The starting design was a 63-residue minibinder directed at the (R)-S-adenosyl-L-methionine hydrolase of Pyrococcus horikoshii.

Target sequence: MITLTTDFGLKGPYVGEMKVAMLRINPNAKIVDVTHSVTRHSILEGSFVMEQVVKYSPKGTVHVGVIDPGVGTERRAIVIEGDQYLVVPDNGLATLPLKHIKVKSVYEIIPDKIRKFTGWEISSTFHGRDIFGPAGALIEKGIHPEEFGREIPVDSIVKLNVEPRKEGDVWILKVIYIDDFGNVILNLENYEKPRTVELLDFNLRLPYLETYGLVEKGEMLALPGSHDYLEIAVNMGSAAERLNVKVGDELRVRLL

Starting sequence: MEELNRLYDEIRTAALAKDKARKRALIAQFDVAYDAFMEAGEGTEEENHQARMMRHGVNGMRK

Predicted starting complex, target first:
């Protein structure tokens, strides 16, 4: 099974082109669309989305992620091989899903070797169709990544700086995702459940509750998210709008 | 929309009172009303968004 996570959107032909290219290589590919609506160029959002899928996917699943800002420095195209596979640009996208993979090896994809498998030229502007999709299709077909890549050190891959930090009793957290309801997901998991969550930057004390219904409409709370991260929400409202935060922002949080 | 809002408020009240039987009965009514509202396809984008938020909140109260 191959999963696809991109910021391509569905309006243009790009998702379709990538899938057709994959099916030319592996006609029996089982392709699952996770989303193509990751916020454009948001590597952190894409990383969160891929993490959620990895956690529920069977062993051997091949996760293709293409959030690949065309502006900036040259980056490697990589395959992370383990009990599951990641096929991603080496730009930090692997950061969160990698936490749930028993890594064996990492390979840098060699474009000329992919081209020998595909039989067509690689566009300088659409590596999803010409590199990442094809690499995923080859892996599901049983072609080992060493046949189209070279091994690189596992610790050489780019990681986003999203580990939670603690200074005394204060957590320094990042907003890693904002869902369609405006709920704010913070990069803290495996914490001892508090009675109260203090948002120091806002001088707010929030009840920590298991469900939204335990506060009045319009009231803010903290809760355990289904994604296993600490979540800030407003009952029938948007915490992101109320706090005026976006993905990537830092918050100082105390668990009481 | 008025029915969904009313049922959501009553479910919250039953949950806070720990009245599981009443909560469960109200959730069943909400589920029927929600499905009817969404199948009719007559809500504005904002109304559909609010309905989905209510359904999300109800899901958290099912236990």
């Amino acid at each position: 099974m191959i999963t696809l996570t991109t910021d391509f959107g569905l309006k243009g032909p790009y998702v379709g082109e990538m899938k057709v290219a994959m099916l030319r290589i592996n006609p029996n590919a089982k392709i699952v669309d996770v989303t193509h609506s990751v916020t454009r160029h948001s590597i952190l959002e894409g990383s969160f989305v891929m993490e959620q899928v990895v956690k529920y996917s069977p062993k051997g699943t091949v996760h293709v992620g293409v959030i690949d800002p065309g502006v900036g420095t040259e980056r490697r195209a990589i395959v992370i091989e383990g009990d599951q596979y990641l096929v991603v640009p080496d730009n930090g996208l692997a950061t969160l899903p990698l936490k749930h993979i028993k890594v064996k090896s990492v390979y840098e994809i060699i474009p000329d070797k992919i081209r020998k498998f595909t039989g067509w030229e690689i566009s300088s502007t659409f590596h999803g169709r010409d590199i990442f999709g094809p690499a995923g299709a080859l892996i599901e077909k049983g072609i080992h990544p060493e046949e189209f890549g070279r091994e690189i050190p596992v610790d050489s891959i780019v990681k986003l700086n999203v580990e939670p930090r603690k200074e005394g009793d204060v957590w320094i957290l990042k907003v890693i995702y904002i869902d369609d309801f405006g709920n704010v997901i913070l990069n803290l998991e495996n914490y001892e459940k508090p009675r109260t969550v203090e948002l120091l930057d806002f001088n707010l004390r929030l009840p920590y509750l298991e469900t939204y219904g335990l506060v009045e409409k319009g009231e803010m709370l903290a809760l355990p998210g289904s994604h296993d991260y600490l979540e800030i929400a407003v009952n029938m409202g948007s915490a992101a709008e109320r706090l005026n935060v976006k993905v990537g922002d830092e918050l100082r949080v105390r668990l009481l | 929309m008025e029915e969904l809002n009313r049922l959501y408020d009553e479910i919250r009240t039953a949950a806070l009172a720990k009245d599981k039987a009443r909560k469960r009965a109200l959730i069943a009514q909400f589920d029927v009303a929600y499905d009817a509202f969404m199948e009719a396809g007559e809500g504005t984008e904002e109304e559909n968004h609010q309905a989905r938020m209510m359904r999300h909140g109800v899901n958290g109260m099912r236990k």

All structures and outcomes described here were computed, with each effect inferred by comparing predicted interfaces rather than by measurement.

The binder met the target through helices 1 and 3. On helix 1, Y8 lay against target K217 and M236 and hydrogen-bonded to N235, while D9 formed a salt bridge with K217. R12 and L16 addressed a short target helix around G213 and L214. On binder helix 3, H49, R52, M53 and H56 gathered around target F181, M53 and M54 rested on M236, and G60 and M61 reached T211 and G213, respectively.

## Candidate 1: L16F and R52S

Given L16F and R52S together, the model expected weaker binding than for the starting design. Binder L16 had rested on target L214, and R52 on F181, but the candidate could not be placed reliably. A bulkier ring at 16 or lost packing at 52 could have been responsible.

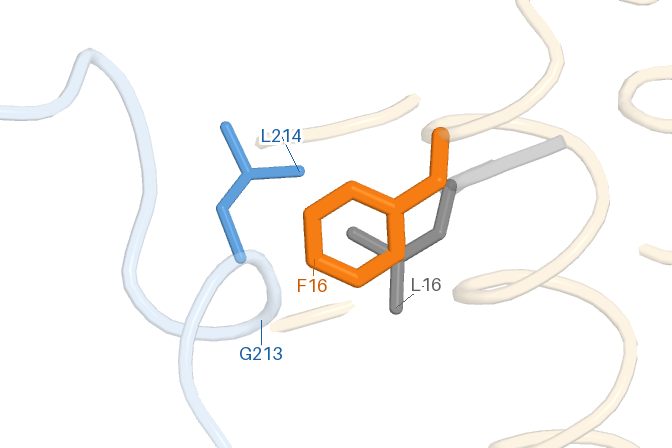
L16F is shown near target G213 and L214, with the old side chain in gray, the new one in orange and target residues in blue. Each close-up shows one of several predicted models, with close polar atoms joined by dashes; some don't hold up in repeat predictions, and the text doesn't count them.

## Candidate 2: Y8Q

Y8Q was expected to weaken the complex greatly. The tyrosine had combined packing against target K217 and M236 with a hydrogen bond to N235, and no dependable pose emerged without it. Glutamine can form hydrogen bonds but probably could not replace the broad ring surface.

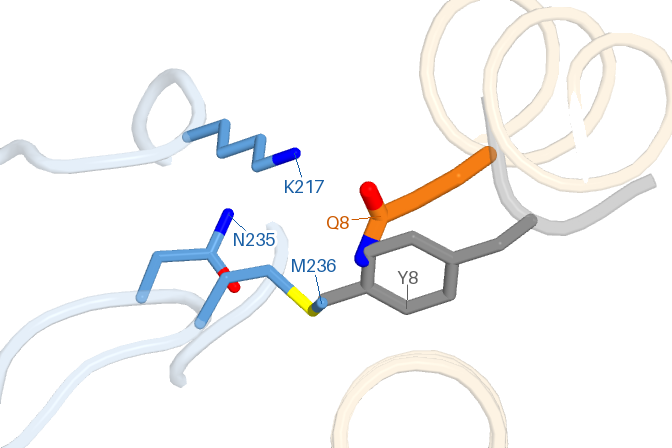
Y8Q is shown with target K217, N235 and M236.

## Candidate 3: M54R

The M54R form was predicted to perform far worse than the running best. Binder M54 had lain against target M236, whereas the arginine variant had no trustworthy placement. A charged group was plausibly a poor partner for that nonpolar side chain.

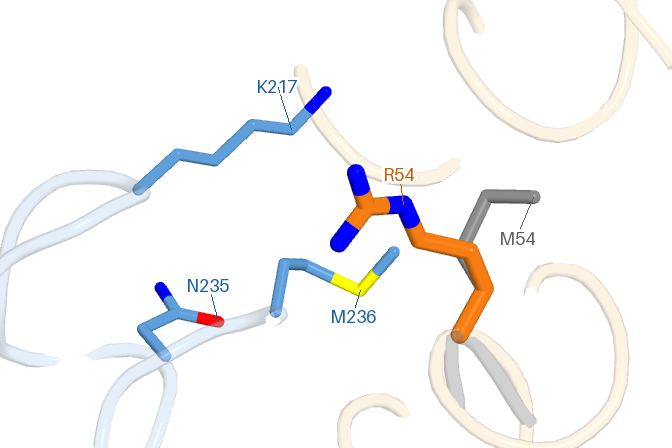
M54R, overlaid on the earlier design's pose, is shown with target K217, N235 and M236.

## Candidate 4: Y8R

The prediction classified Y8R as strongly affinity-reducing. The binding mode again became uncertain. Arginine may have been repelled by target K217, but the similar result with neutral glutamine pointed to loss of the tyrosine as the shared cause.

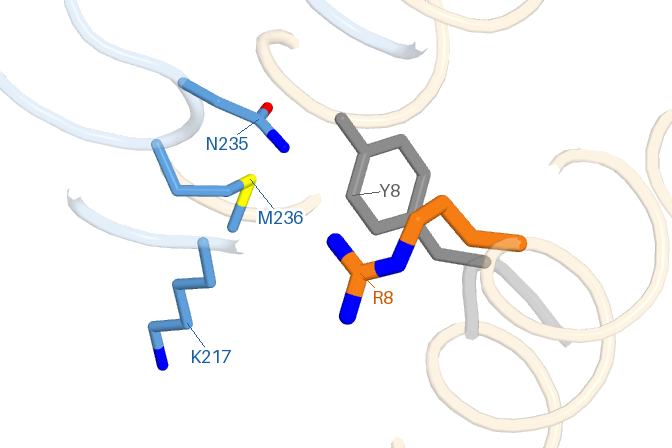
Y8R is shown with target K217, N235 and M236.

## Candidate 5: N5K

With N5K, the model anticipated diminished binding. Binder N5 had only grazed target K217, yet the mutation left the complex poorly defined. Repulsion between the lysines was a likelier explanation than loss of so marginal a contact.

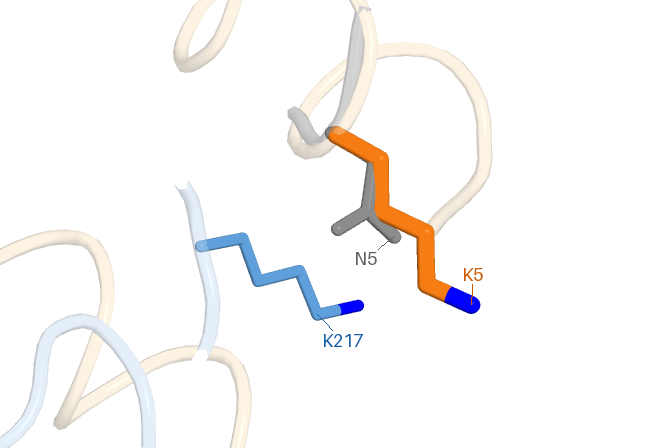
N5K is shown with target K217.

## Candidate 6: R52H

R52H was expected to weaken the complex. Arginine had lain against target F181, and the histidine form lacked a credible pose. The shorter side chain may have covered the phenyl ring less well, consistent with the result for the pair containing R52S.

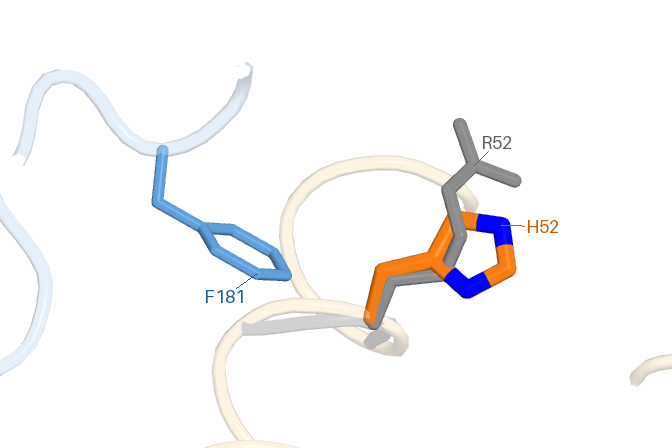
R52H is shown with target F181.

## Candidate 7: A15Y

In the prediction, the A15Y form outperformed the running best, and it was carried forward. Alanine had made no consistent contact, whereas tyrosine reached target T211 and L214, apparently covering unused surface. Binder R12 also gained a salt bridge with target E216.

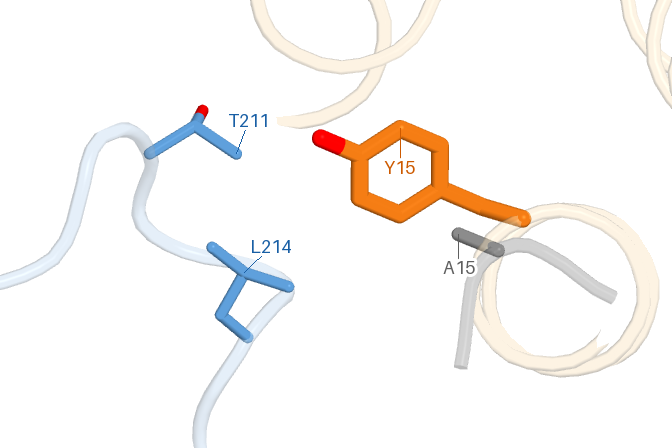
A15Y is shown with target T211 and L214.

## Candidate 8: L16K

L16K was classified as affinity-enhancing in the model and joined A15Y in the running best. Lysine preserved the contact with target L214 and added a salt bridge to E216, although binder R12 lost some packing against that glutamate. A hydrocarbon stem with a charged tip seemed well matched to these adjacent nonpolar and acidic residues.

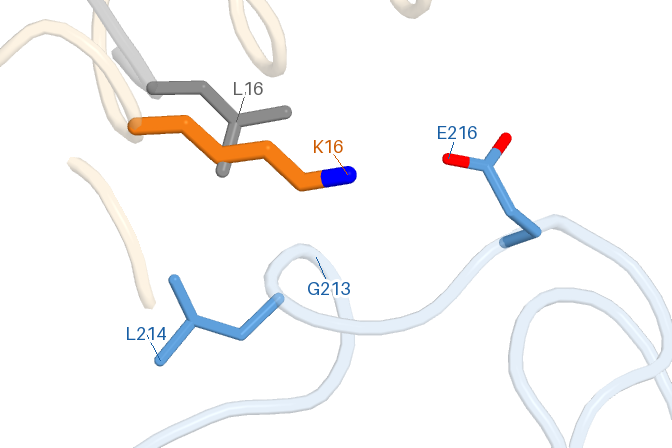
L16K is shown with target G213, L214 and E216.

## Candidate 9: Y15S

Given Y15S, the model expected much weaker binding and offered no reliable pose. Serine was presumably too small to cover target T211 and L214 as tyrosine had. This did not fully explain the size of the drop, since the starting design had managed with alanine here.

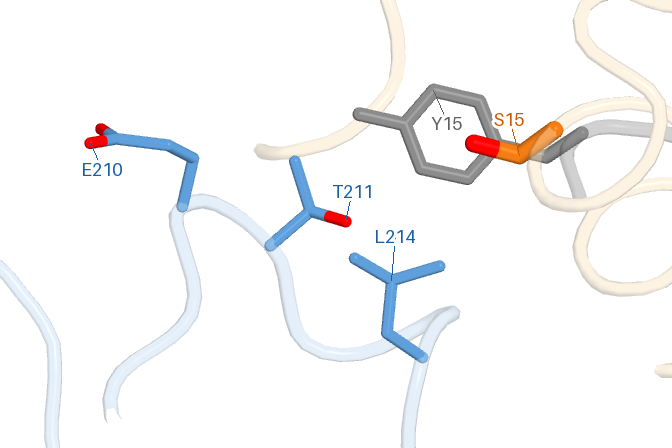
Y15S is shown with target E210, T211 and L214.

## Candidate 10: N5D and M53Q

Together, N5D and M53Q were expected to strengthen the complex, and both were retained. D5 turned a glancing contact with target K217 into a salt bridge, fitting the charge argument suggested by N5K. Q53 kept the methionine's packing on target F181 and M236 and replaced its packing on G237 with a hydrogen bond to that residue's backbone. Neither mutation was tested alone, so the gain could not be apportioned.

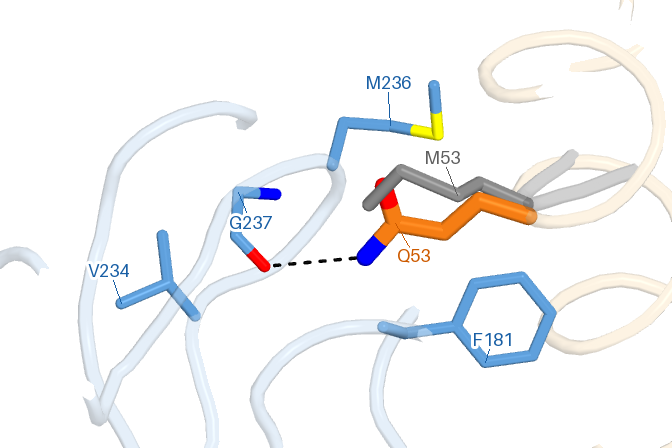
M53Q is shown with target F181, V234, M236 and G237.

## Candidate 11: Q50N and G57M

The form carrying Q50N and G57M was predicted to fall short of the running best. Shortening binder Q50 nearly removed its contact with target M236. At 57, glycine had only brushed target T211 and Y212, while methionine lay against Y212, N235 and M236. Either the loss at 50 or a poor fit of methionine beside polar N235 might have outweighed the added packing.

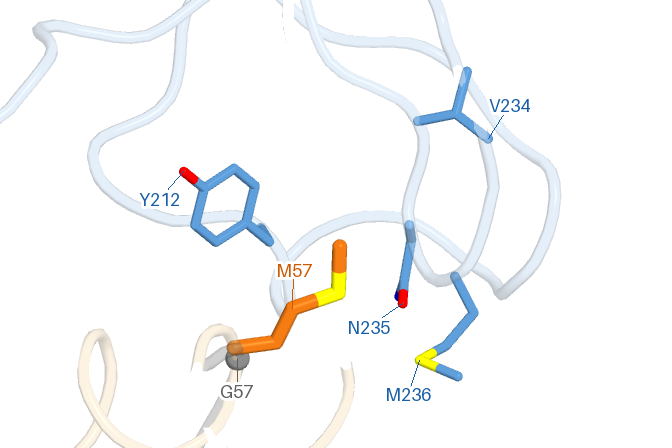
G57M is shown with target Y212, V234, N235 and M236.

## Candidate 12: M54I

The model classified M54I as roughly affinity-neutral, and methionine was kept. Isoleucine rested on target M236 just as methionine had. Taken with M54R, this suggested that nonpolar character mattered more here than exact shape.

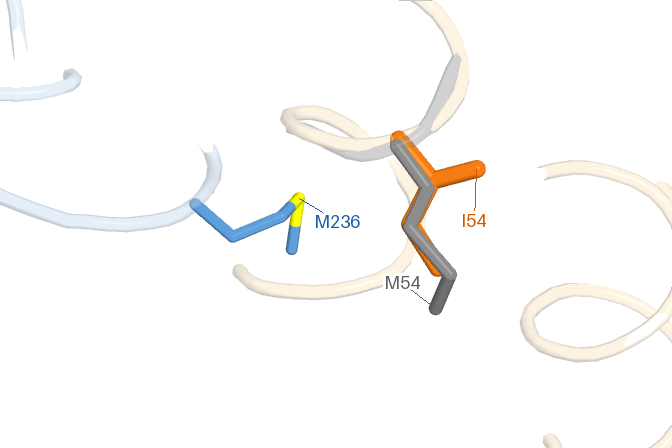
M54I is shown with target M236.

## Candidate 13: R12L

With R12L, predicted binding was sharply diminished. Leucine still touched target G213, but it lost the arginine's hydrogen bonds to the G213 and V215 backbone and its salt bridge with E216. These polar interactions appeared to be the main contribution of the position.

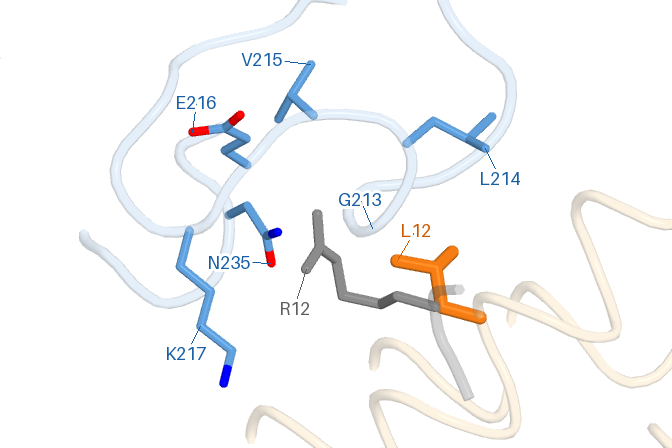
R12L is shown with target G213, L214, V215, E216, K217 and N235.

## Candidate 14: D9Y and Q53L

D9Y with Q53L was expected to weaken the complex severely, and no convincing pose was obtained. Tyrosine could not reproduce the salt bridge from binder D9 to target K217, and leucine could not supply the side-chain hydrogen bond from Q53 to G237. Either loss, or both, may have mattered.

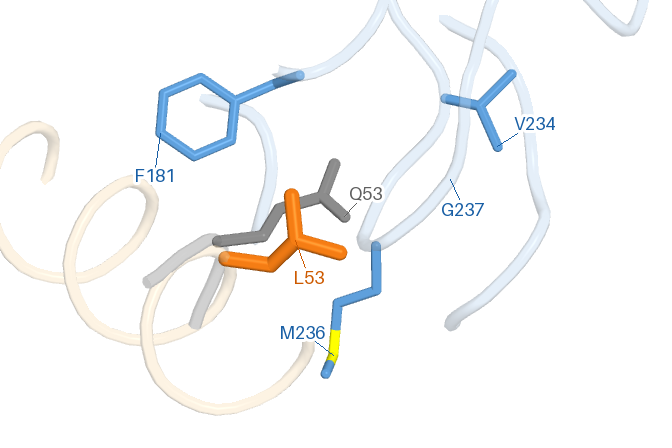
Q53L is shown with target F181, V234, M236 and G237.

## Candidate 15: H56Y

The H56Y form performed worse than the running best in the model. Tyrosine still lay against target F181 and Y212 but lacked the histidine's hydrogen bond to Y212. The smaller imidazole ring probably placed a polar atom where the tyrosine could not.

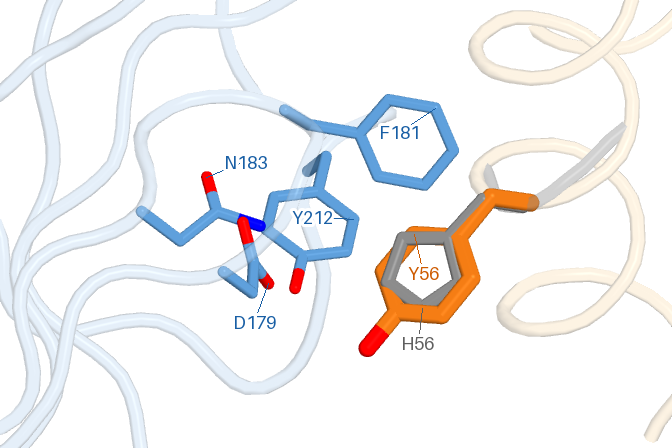
H56Y is shown with target D179, F181, N183 and Y212.

## Candidate 16: G57N

G57N was predicted to be affinity-enhancing and entered the running best. Where glycine had scarcely reached the target, asparagine packed against Y212 and hydrogen-bonded to N235. Methionine had also filled this space without making that bond, which hinted at a preference for a compact polar group, although Q50N confounded the comparison.

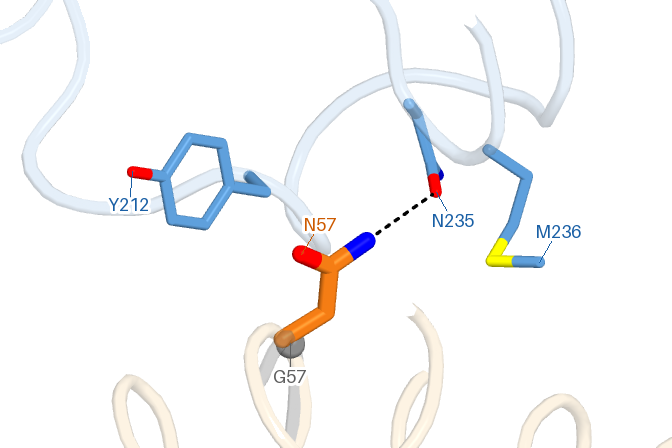
G57N is shown with target Y212, N235 and M236.

## Candidate 17: Q53M and H56R

Given Q53M and H56R, the model expected greatly diminished binding. Restoring methionine at 53 exchanged the hydrogen bond to target G237 for packing. R56 kept the histidine's contacts with target F181 and Y212, including the hydrogen bond, and added a salt bridge to D179. The contacts did not readily explain so large a decline, and neither mutation could be singled out.

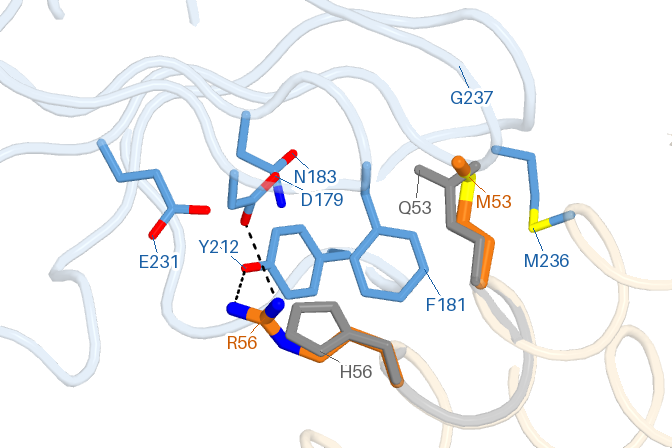
H56R and Q53M are shown with target D179, F181, N183, Y212, E231, M236 and G237.

## The final design

Candidate 16 was the best overall, carrying N5D, A15Y, L16K, M53Q and G57N. Its predicted binding was far better than that of the starting design, and its interface was modelled with confidence. In this complex, binder Y15 also hydrogen-bonded to target E210.

Final sequence: MEELDRLYDEIRTAYKAKDKARKRALIAQFDVAYDAFMEAGEGTEEENHQARQMRHNVNGMRK

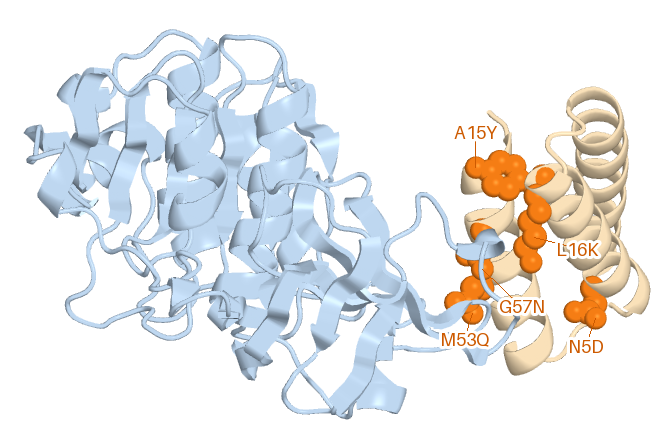
The whole final complex is shown with the target in pale blue, the binder in pale orange and the side chains that differ from the start as orange spheres.

## What the predictions favored

On binder helix 1, the predictions favored tyrosine at 8 against target K217, N235 and M236, arginine at 12 for the G213 and V215 backbone, and a large ring at 15 over T211 and L214. They also favored complementary charges, with R12 and K16 facing target E216 and aspartates at 5 and 9 facing K217, although the aspartates were assessed only in paired mutations.

On helix 3, they favored arginine at 52 against target F181 and a nonpolar residue at 54 against M236. The other preferred side chains combined packing with a hydrogen bond: H56 to target Y212, N57 to N235 and, on evidence from pairs only, Q53 to G237.

The predictions disfavored positive charge at binder positions 5, 8 and 54, giving up the tyrosines at 8 and 15, and replacing R12 or H56 with residues that merely packed. Additional contacts alone did not guarantee better predicted binding, particularly when an existing interaction was surrendered at the same time.